# An antibody interface on the putative HNH nuclease YajD

An isoleucine in a loop of the target, flanked by a glutamate and an arginine, lay where the two chains of the starting antibody Fv met. The target was the putative HNH nuclease YajD, or possibly one domain of it. All structures and outcomes here came from computational prediction, and none from an assay.

Target sequence: MNFYKSTKWIHKREKILRRDKYECQECKRYGKTIEAKTVHHIHPLEIRPEMGLINKNLISLCNKCHEGMHNRQTSGLSEDGLRLLERVAPPTPE

Starting design: VH: EVQLVQSGAEVKKPGASVKVSCKASGYTFTDSYIHWVRQAPGQGLEWMGRIMPKNGNTNYAQKFQGRVTMTRDTSISTAYMELSRLRSDDTAVYYCARSFLSYWGQGTLVTVSS VL: QSVLTQPPSVSEAPRQRVTISCSGSSSNFRRYVIHWYQQLPGKAPKLLIYYNKFRHAGVSDRFSGSKSGTSASLAISGLQSEDEADYYCAAWDNSLNMWVFGGGTKLTVL

The two are predicted to dock like this:
């Protein structure tokens, strides 16, 4: 089954939207109230599947901000996606 | 589990063409670029180009422009790389990789010898 | 010449620490996001460190990455014989519209 069609994801997505008051968290940082349309994986699901349902790794975004988190040239994270990742994730322990 | 499974090794003569396949599984094939990277024996990695499976758009490294063609068949989640007018210095292992090169195929050895 | 420069080889004794550097022109390099790949003999490259410093799932915490505006480093502590491999840094260069790789660094554990 596709991860995004699983019952666990559907419930988690709704929980994160409620946590974020159905507002784009990036737009909120800049003083704008815009409806969230998706829940974004801060660390990519493809590389950190064990974090796919971790609340701290999930953030509600509008379509514009969500598109801006991805590098259209590689399909990975953009510079904005990396800044978000560094802002909300702890440094790697060493 | 994300997997990229490539076609088997090939031996070619100079002037021929080769077409390598890369079958993807474990993710939505149309959502991510497939990149092609080669490695000559004992050498480093060399990017050849990419394809976006959703629309078939490509971008090729200038070195390969005019000799390489990248295609895909979304019905079988498979990407293809064809290199024409082969010469001995095209002998290499050819890899497919997805997105920011997060997952790689096992590699396909192409040997070009007279 | 590679856009990204790595030493061709490094060596160190078992249980010690080694660093592998990756550098490029200051203007392009500052904008790069660096990933690190391990290539065991006869195998495909495998992602170790993504987005400058984050470990891929299943990668030992003996591996760490860092980046400044002029260079990036892969550090491997507690060296083991199975760490003998080639290591590559890579970045997507937006102005060249391509992946660029370091020349690779061969690690020997003596």
């Amino acid at each position: 089954m596709n991860f995004y069609k699983s019952t666990k994801w559907i419930h988690k997505r709704e929980k994160i939207l409620r946590r974020d008051k159905y507002e784009c968290q990036e737009c909120k940082r800049y003083g704008k109230t815009i409806e969230a349309k998706t829940v974004h994986h801060i660390h990519p699901l493809e590389i950190r599947p064990e974090m796919g349902l971790i609340n701290k790794n999930l953030i509600s975004l509008c379509n514009k901000c969500h598109e801006g988190m991805h590098n259209r040239q590689t399909s990975g994270l953009s510079e904005d996606g990396l800044r978000l990742l560094e802002r909300v994730a702890p440094p790697t322990p060493e | 589990e994300v997997q990229l499974v490539q076609s088997g090794a090939e031996v070619k003569k100079p002037g021929a063409s080769v077409k390598v396949s890369c079958k993807a599984s474990g993710y939505t094939f149309t959502d991510s670029y497939i990149h092609w990277v080669r490695q000559a024996p004992g050498q480093g990695l060399e990017w050849m180009g990419r394809i976006m499976p959703k629309n078939g758009n490509t971008n090729y490294a200038q070195k390969f422009q005019g000799r390489v063609t990248m295609t895909r068949d979304t019905s079988i989640s498979t990407a293809y790389m064809e290199l024409s007018r082969l010469r001995s210095d095209d002998t290499a292992v050819y890899y497919c990789a997805r997105s920011f090169l997060s997952y790689w195929g096992q590699g396909t050895l192409v040997t070009v010898s007279s | 010449q590679s856009v990204l420069t790595q030493p061709p080889s490094v060596s160190e004794a078992p249980r010690q620490r080694v660093t592998i550097s990756c550098s490029g022109s200051s203007s392009n390099f500052r904008r790069y996001v660096i990933h690190w790949y391990q290539q065991l003999p006869g195998k495909a490259p495998k992602l170790l460190i993504y987005y400058n410093k984050f470990r891929h799932a299943g990668v030992s915490d003996r591996f760490s990455g860092s980046k400044s505006g002029t260079s990036a480093s892969l550090a491997i502590s507690g060296l083991q014989s199975e760490d003998e491999a080639d290591y590559y840094c890579a970045a997507w260069d937006n102005s060249l519209n391509m992946w660029v790789f370091g020349g690779g660094t061969k690690l020997t554990v003596l």

Numbering runs sequentially along each chain. Binder residues are marked heavy-chain or light-chain, and unmarked residues belong to the target.

## The helical flank and the Glu46 loop

The first step put lysine in place of light-chain Val33 in CDR-L1 and arginine in place of light-chain Lys53 in CDR-L2. The old residues had only grazed Leu82 and Glu86, respectively. The result was a large predicted gain, and this became the running best. The lysine lay against Leu82 and formed a salt bridge with Glu79, while the arginine bridged to Glu86 and hydrogen-bonded to Thr92. Long cationic side chains plausibly suited this acidic helix, though neither edit was tested alone.

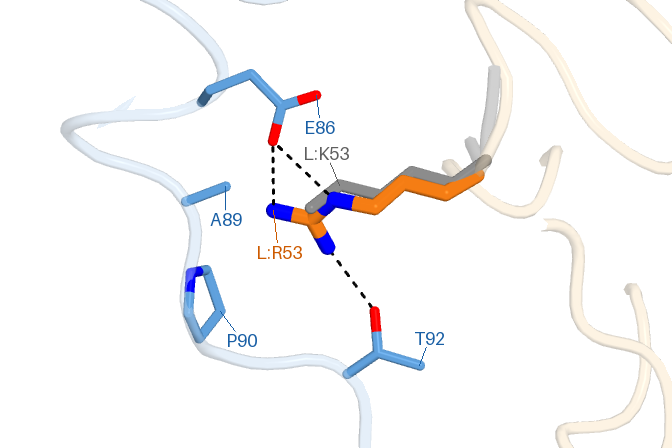
Arginine (orange) in place of light-chain Lys53 (gray), with the target's Glu86, Ala89, Pro90 and Thr92 in blue. In every panel, a dashed line is a polar contact in that particular model; some don't hold up in repeat predictions, and the text doesn't count them.

Next came alanine in place of heavy-chain Ser102, a CDR-H3 residue that by then hydrogen-bonded to the Glu46 backbone. Predicted affinity fell sharply. Alanine touched Ile47 but had no hydroxyl to keep the bond, a likely cause of the loss. The distant salt bridge to Glu86 also disappeared.

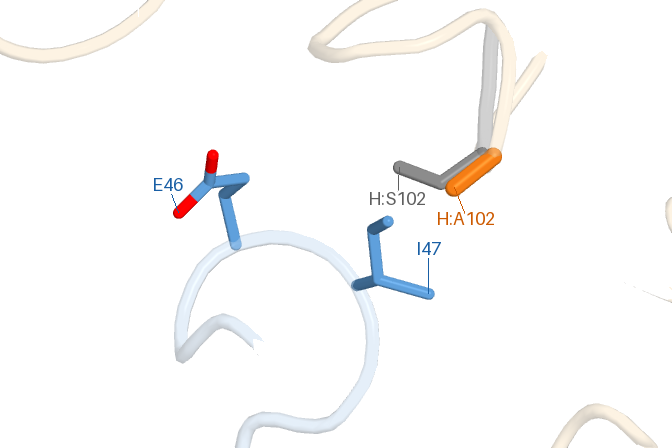
Alanine in place of heavy-chain Ser102, near Glu46 and Ile47.

Tyrosine in place of heavy-chain Arg98, which rested against Glu46, was paired with serine in place of light-chain Tyr50. That framework tyrosine covered Ile47 and Arg48 and hydrogen-bonded to His43 and Arg48. The variant scored far below the running best. The new tyrosine still met Glu46, but the serine retained only Ile47. Either the lost ring and its bonds or the removal of positive charge beside Glu46 could have been responsible.

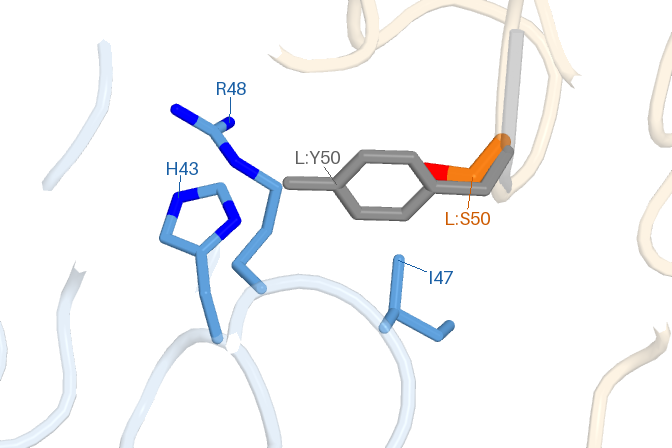
Serine in place of light-chain Tyr50, with His43, Ile47 and Arg48.

## The edges at Gln73 and Glu86

The fourth step placed isoleucine in place of heavy-chain Arg50, a CDR-H2 partner of the Gln73 backbone, and leucine in place of light-chain Arg53, which engaged Glu86 and Thr92. By the model, this design was much less likely to bind, and it could not be positioned reliably. Aliphatic side chains cannot supply those polar bonds, although the two edits' shares of the loss remained unknown.

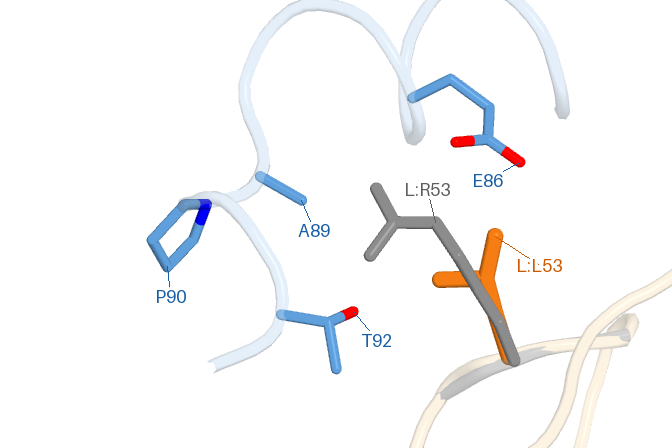
Leucine in place of light-chain Arg53, laid onto the earlier design's pose near Glu86 and Thr92.

Serine in place of heavy-chain Tyr33 in CDR-H1 came with tyrosine in place of light-chain Asn97 in CDR-L3. Both old residues brushed Gln73, and the tyrosine also brushed Thr74. A large predicted loss followed. The serine made no consistent contact, and the new tyrosine remained marginal at Gln73. Hydrogen bonds from CDR-H1 to Asn2 and Glu46 vanished, suggesting a shifted loop, but the edited residues' own contacts explained little.

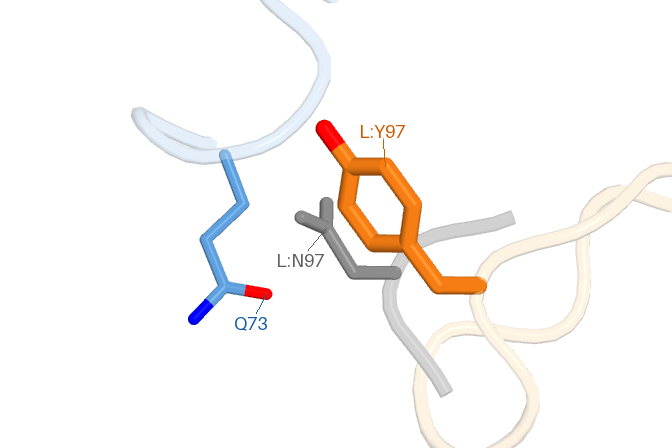
Tyrosine in place of light-chain Asn97, beside Gln73.

## The light chain's second loop

The sixth step tried aspartate in place of light-chain Asn52, which only skimmed Leu82. The edit was predicted to diminish binding greatly, leaving no dependable model of the complex. So faint a contact could not explain this, but a negative charge near the helix bearing Glu79 and Glu86 may have been unfavorable.

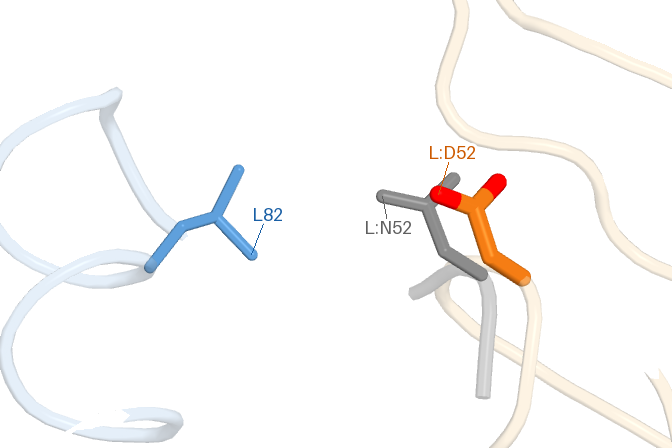
Aspartate in place of light-chain Asn52, near Leu82.

Methionine in place of light-chain Phe54 was combined with glutamine in place of light-chain His56. The phenylalanine lay against His43, Leu85, Glu86 and Ala89, while the histidine touched Ile47 and bonded to its backbone. Predicted affinity was essentially unchanged, and the running best stood. Methionine kept His43 and Leu85, and glutamine preserved the backbone bond and added one to Arg48. Each replacement apparently retained the chemistry that mattered.

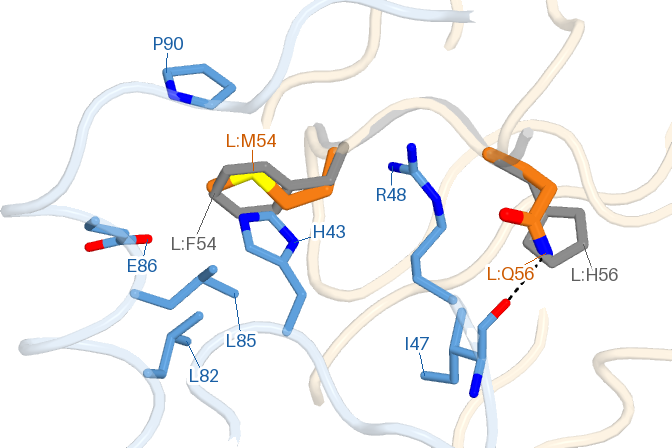
Methionine and glutamine in place of light-chain Phe54 and His56, with His43, Ile47, Arg48 and Leu85.

Aspartate was then tried in place of light-chain Tyr51, which nestled among Pro44, Ile47, Leu77 and Leu82 and hydrogen-bonded to the Leu77 backbone. This design scored far below the running best, and its placement was uncertain. A short, charged side chain would probably leave that hydrophobic patch unfilled and be costly to bury.

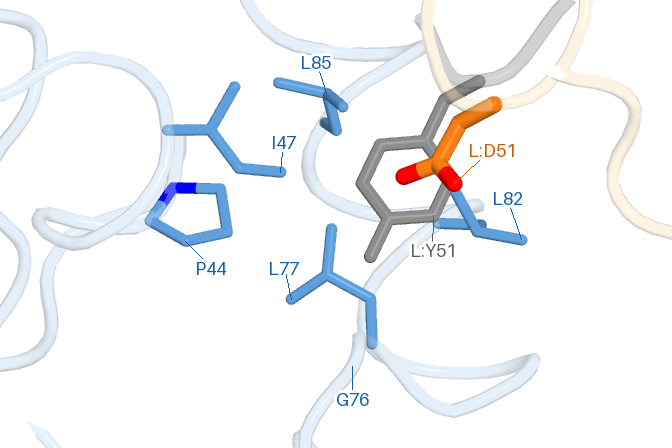
Aspartate in place of light-chain Tyr51, among Pro44, Ile47, Leu77 and Leu82.

## The heavy chain's third loop and its surroundings

The ninth step set isoleucine in place of heavy-chain Thr28, a CDR-H1 residue touching Asn2, and tyrosine in place of heavy-chain Phe100, which spanned Glu46, Ile47 and Thr74 to Gly76. The predicted loss was large. Isoleucine still met Asn2, while tyrosine gave up Thr74 and bonded to the Ser75 backbone. That new bond did not ensure a gain, and the contacts did not reveal which edit was at fault.

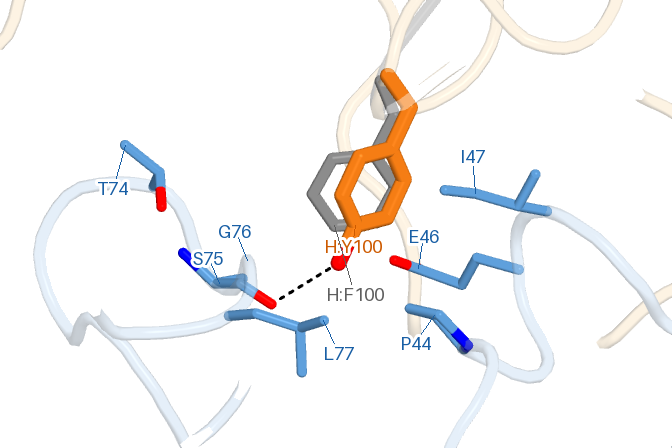
Tyrosine in place of heavy-chain Phe100, with Glu46, Ile47, Thr74, Ser75 and Gly76.

Asparagine in place of heavy-chain Ser99, which by then only grazed Glu46, accompanied tyrosine in place of light-chain Ala57, a CDR-L2 residue at the fringe of Arg48 and Glu50. Predicted affinity rose, and both edits entered the running best. Asparagine hydrogen-bonded to Glu46 and the Thr74 backbone, linking two target loops, and tyrosine settled against Glu50. The longer reach of either side chain may have helped.

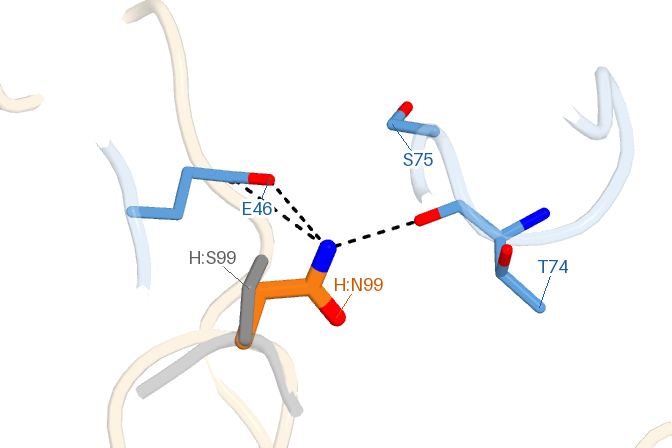
Asparagine in place of heavy-chain Ser99, with Glu46, Thr74 and Ser75.

Glutamate was next put in place of heavy-chain Phe100, whose ring now contacted Glu46, Ile47, Thr74 and Gly76. The edit was predicted to boost binding and was carried forward. Glutamate kept only Ile47, and light-chain Arg53 lost its salt bridge, although heavy-chain Ser102 reached Ile47 and light-chain Lys33 reached Ser78. Removing the ring may have let neighbors settle, but the contacts did not explain a gain from an acid so near Glu46.

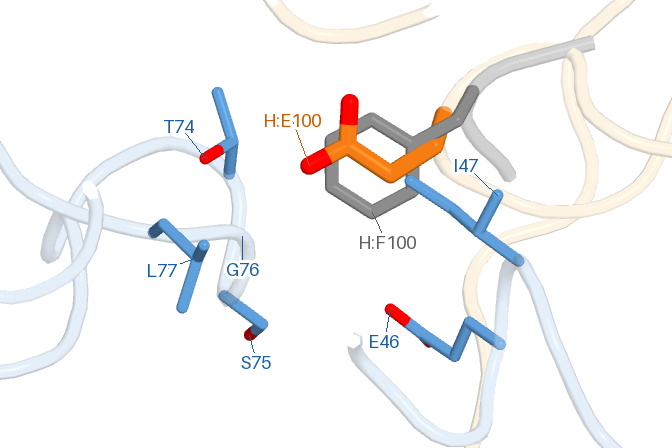
Glutamate in place of heavy-chain Phe100, with Glu46, Ile47, Thr74 and Gly76.

## Light-chain contacts and the target's amino terminus

The twelfth step introduced arginine in place of light-chain Tyr51, still in its hydrophobic patch and bonded to Leu77, and phenylalanine in place of light-chain Tyr57, which leaned on Glu50. The model judged the variant far less likely to bind and gave no trustworthy arrangement. Charge in the patch was the likelier cause, given the aspartate result, though the second edit could have contributed.

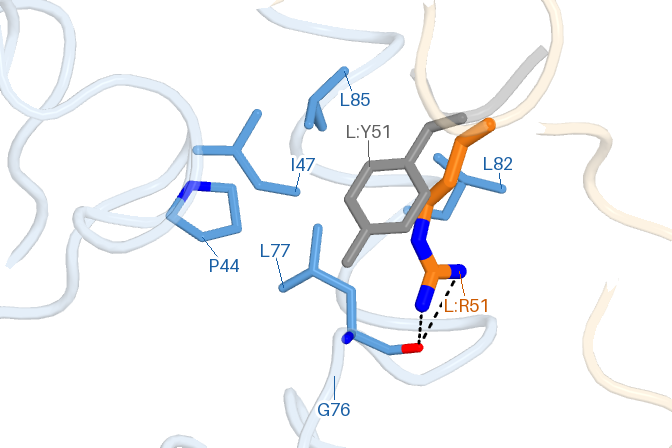
Arginine in place of light-chain Tyr51, among Pro44, Ile47, Leu77 and Leu82.

Serine in place of light-chain Lys33 was tested with methionine in place of light-chain Asn94 in CDR-L3. The lysine touched Ser78 and Leu82 and bridged to Glu79, while the asparagine bonded to Asn71 and, through its backbone, Gln73. The pair scored about level with the running best and was not kept. Serine merely brushed Leu82, methionine lay against Asn71 and Gln73 with the backbone bond intact, and the Glu86 salt bridge returned. The Glu79 bridge thus seemed dispensable, or its loss was offset.

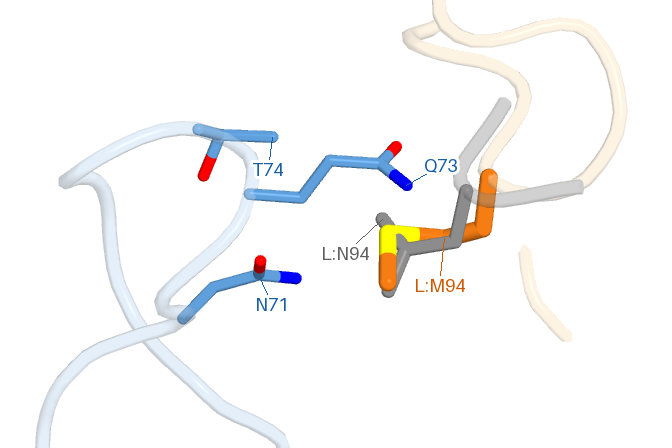
Methionine in place of light-chain Asn94, with Asn71, Gln73 and Thr74.

Another step put tyrosine in place of heavy-chain Thr28, which now touched Asn2 and hydrogen-bonded to the backbones of Met1 and Phe3. Predicted affinity held steady, so threonine stayed. The ring lay against Met1 and Asn2 without those bonds, suggesting that surface contact could substitute for them at this edge.

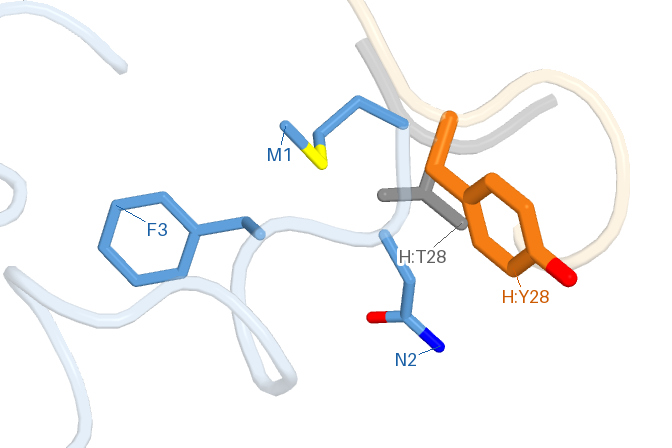
Tyrosine in place of heavy-chain Thr28, with Met1, Asn2 and Phe3.

Tryptophan was then tried in place of light-chain Tyr51, the ring among Pro44, Ile47, Leu77 and Leu82 that bonded to the Leu77 backbone. It brought a predicted loss, milder than those of the charged variants. Tryptophan kept the hydrophobic contacts and added Leu85, but the backbone bond was gone, as were the contacts of heavy-chain Thr28. The patch appeared to favor a ring that also carried a well-placed hydroxyl.

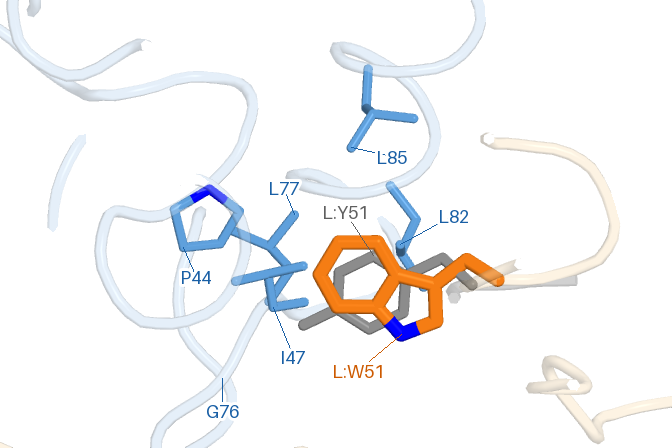
Tryptophan in place of light-chain Tyr51, with Pro44, Ile47, Leu77, Leu82 and Leu85.

## The whole interface

The best design overall came from the eleventh step. It carried heavy-chain Asn99 and Glu100 with light-chain Lys33, Arg53 and Tyr57, had a confidently modelled interface, and scored far above the start.

Final design: VH: EVQLVQSGAEVKKPGASVKVSCKASGYTFTDSYIHWVRQAPGQGLEWMGRIMPKNGNTNYAQKFQGRVTMTRDTSISTAYMELSRLRSDDTAVYYCARNELSYWGQGTLVTVSS VL: QSVLTQPPSVSEAPRQRVTISCSGSSSNFRRYKIHWYQQLPGKAPKLLIYYNRFRHYGVSDRFSGSKSGTSASLAISGLQSEDEADYYCAAWDNSLNMWVFGGGTKLTVL

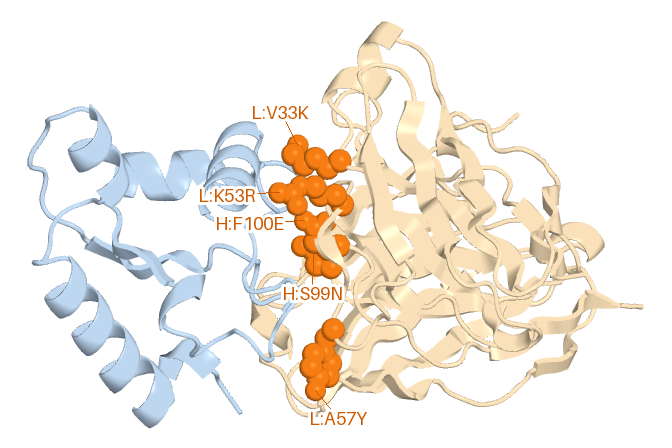
The final complex, with the target pale blue, the binder pale orange and side chains differing from the start as orange spheres.

The predictions favored a binder centered on Ile47 and its neighbors. Light-chain Tyr51 suited the hydrophobic patch while bonding to Leu77, and heavy-chain Ser102 supplied a hydroxyl to the Glu46 backbone. These were the clearest preferences, each supported by a single edit, as was glutamate over phenylalanine at heavy-chain position 100.

Paired edits gave weaker support to light-chain Tyr50 and Tyr57, heavy-chain Arg98 and Asn99, and heavy-chain Arg50 and Tyr33 near Gln73. They also favored cationic side chains facing the acidic helix, though neither salt bridge appeared indispensable. Heavy-chain position 28 and light-chain positions 54, 56 and 94 tolerated some change.

The model disfavored charge or extra bulk at light-chain position 51, an acid at light-chain position 52, and removal of the hydroxyl from heavy-chain Ser102.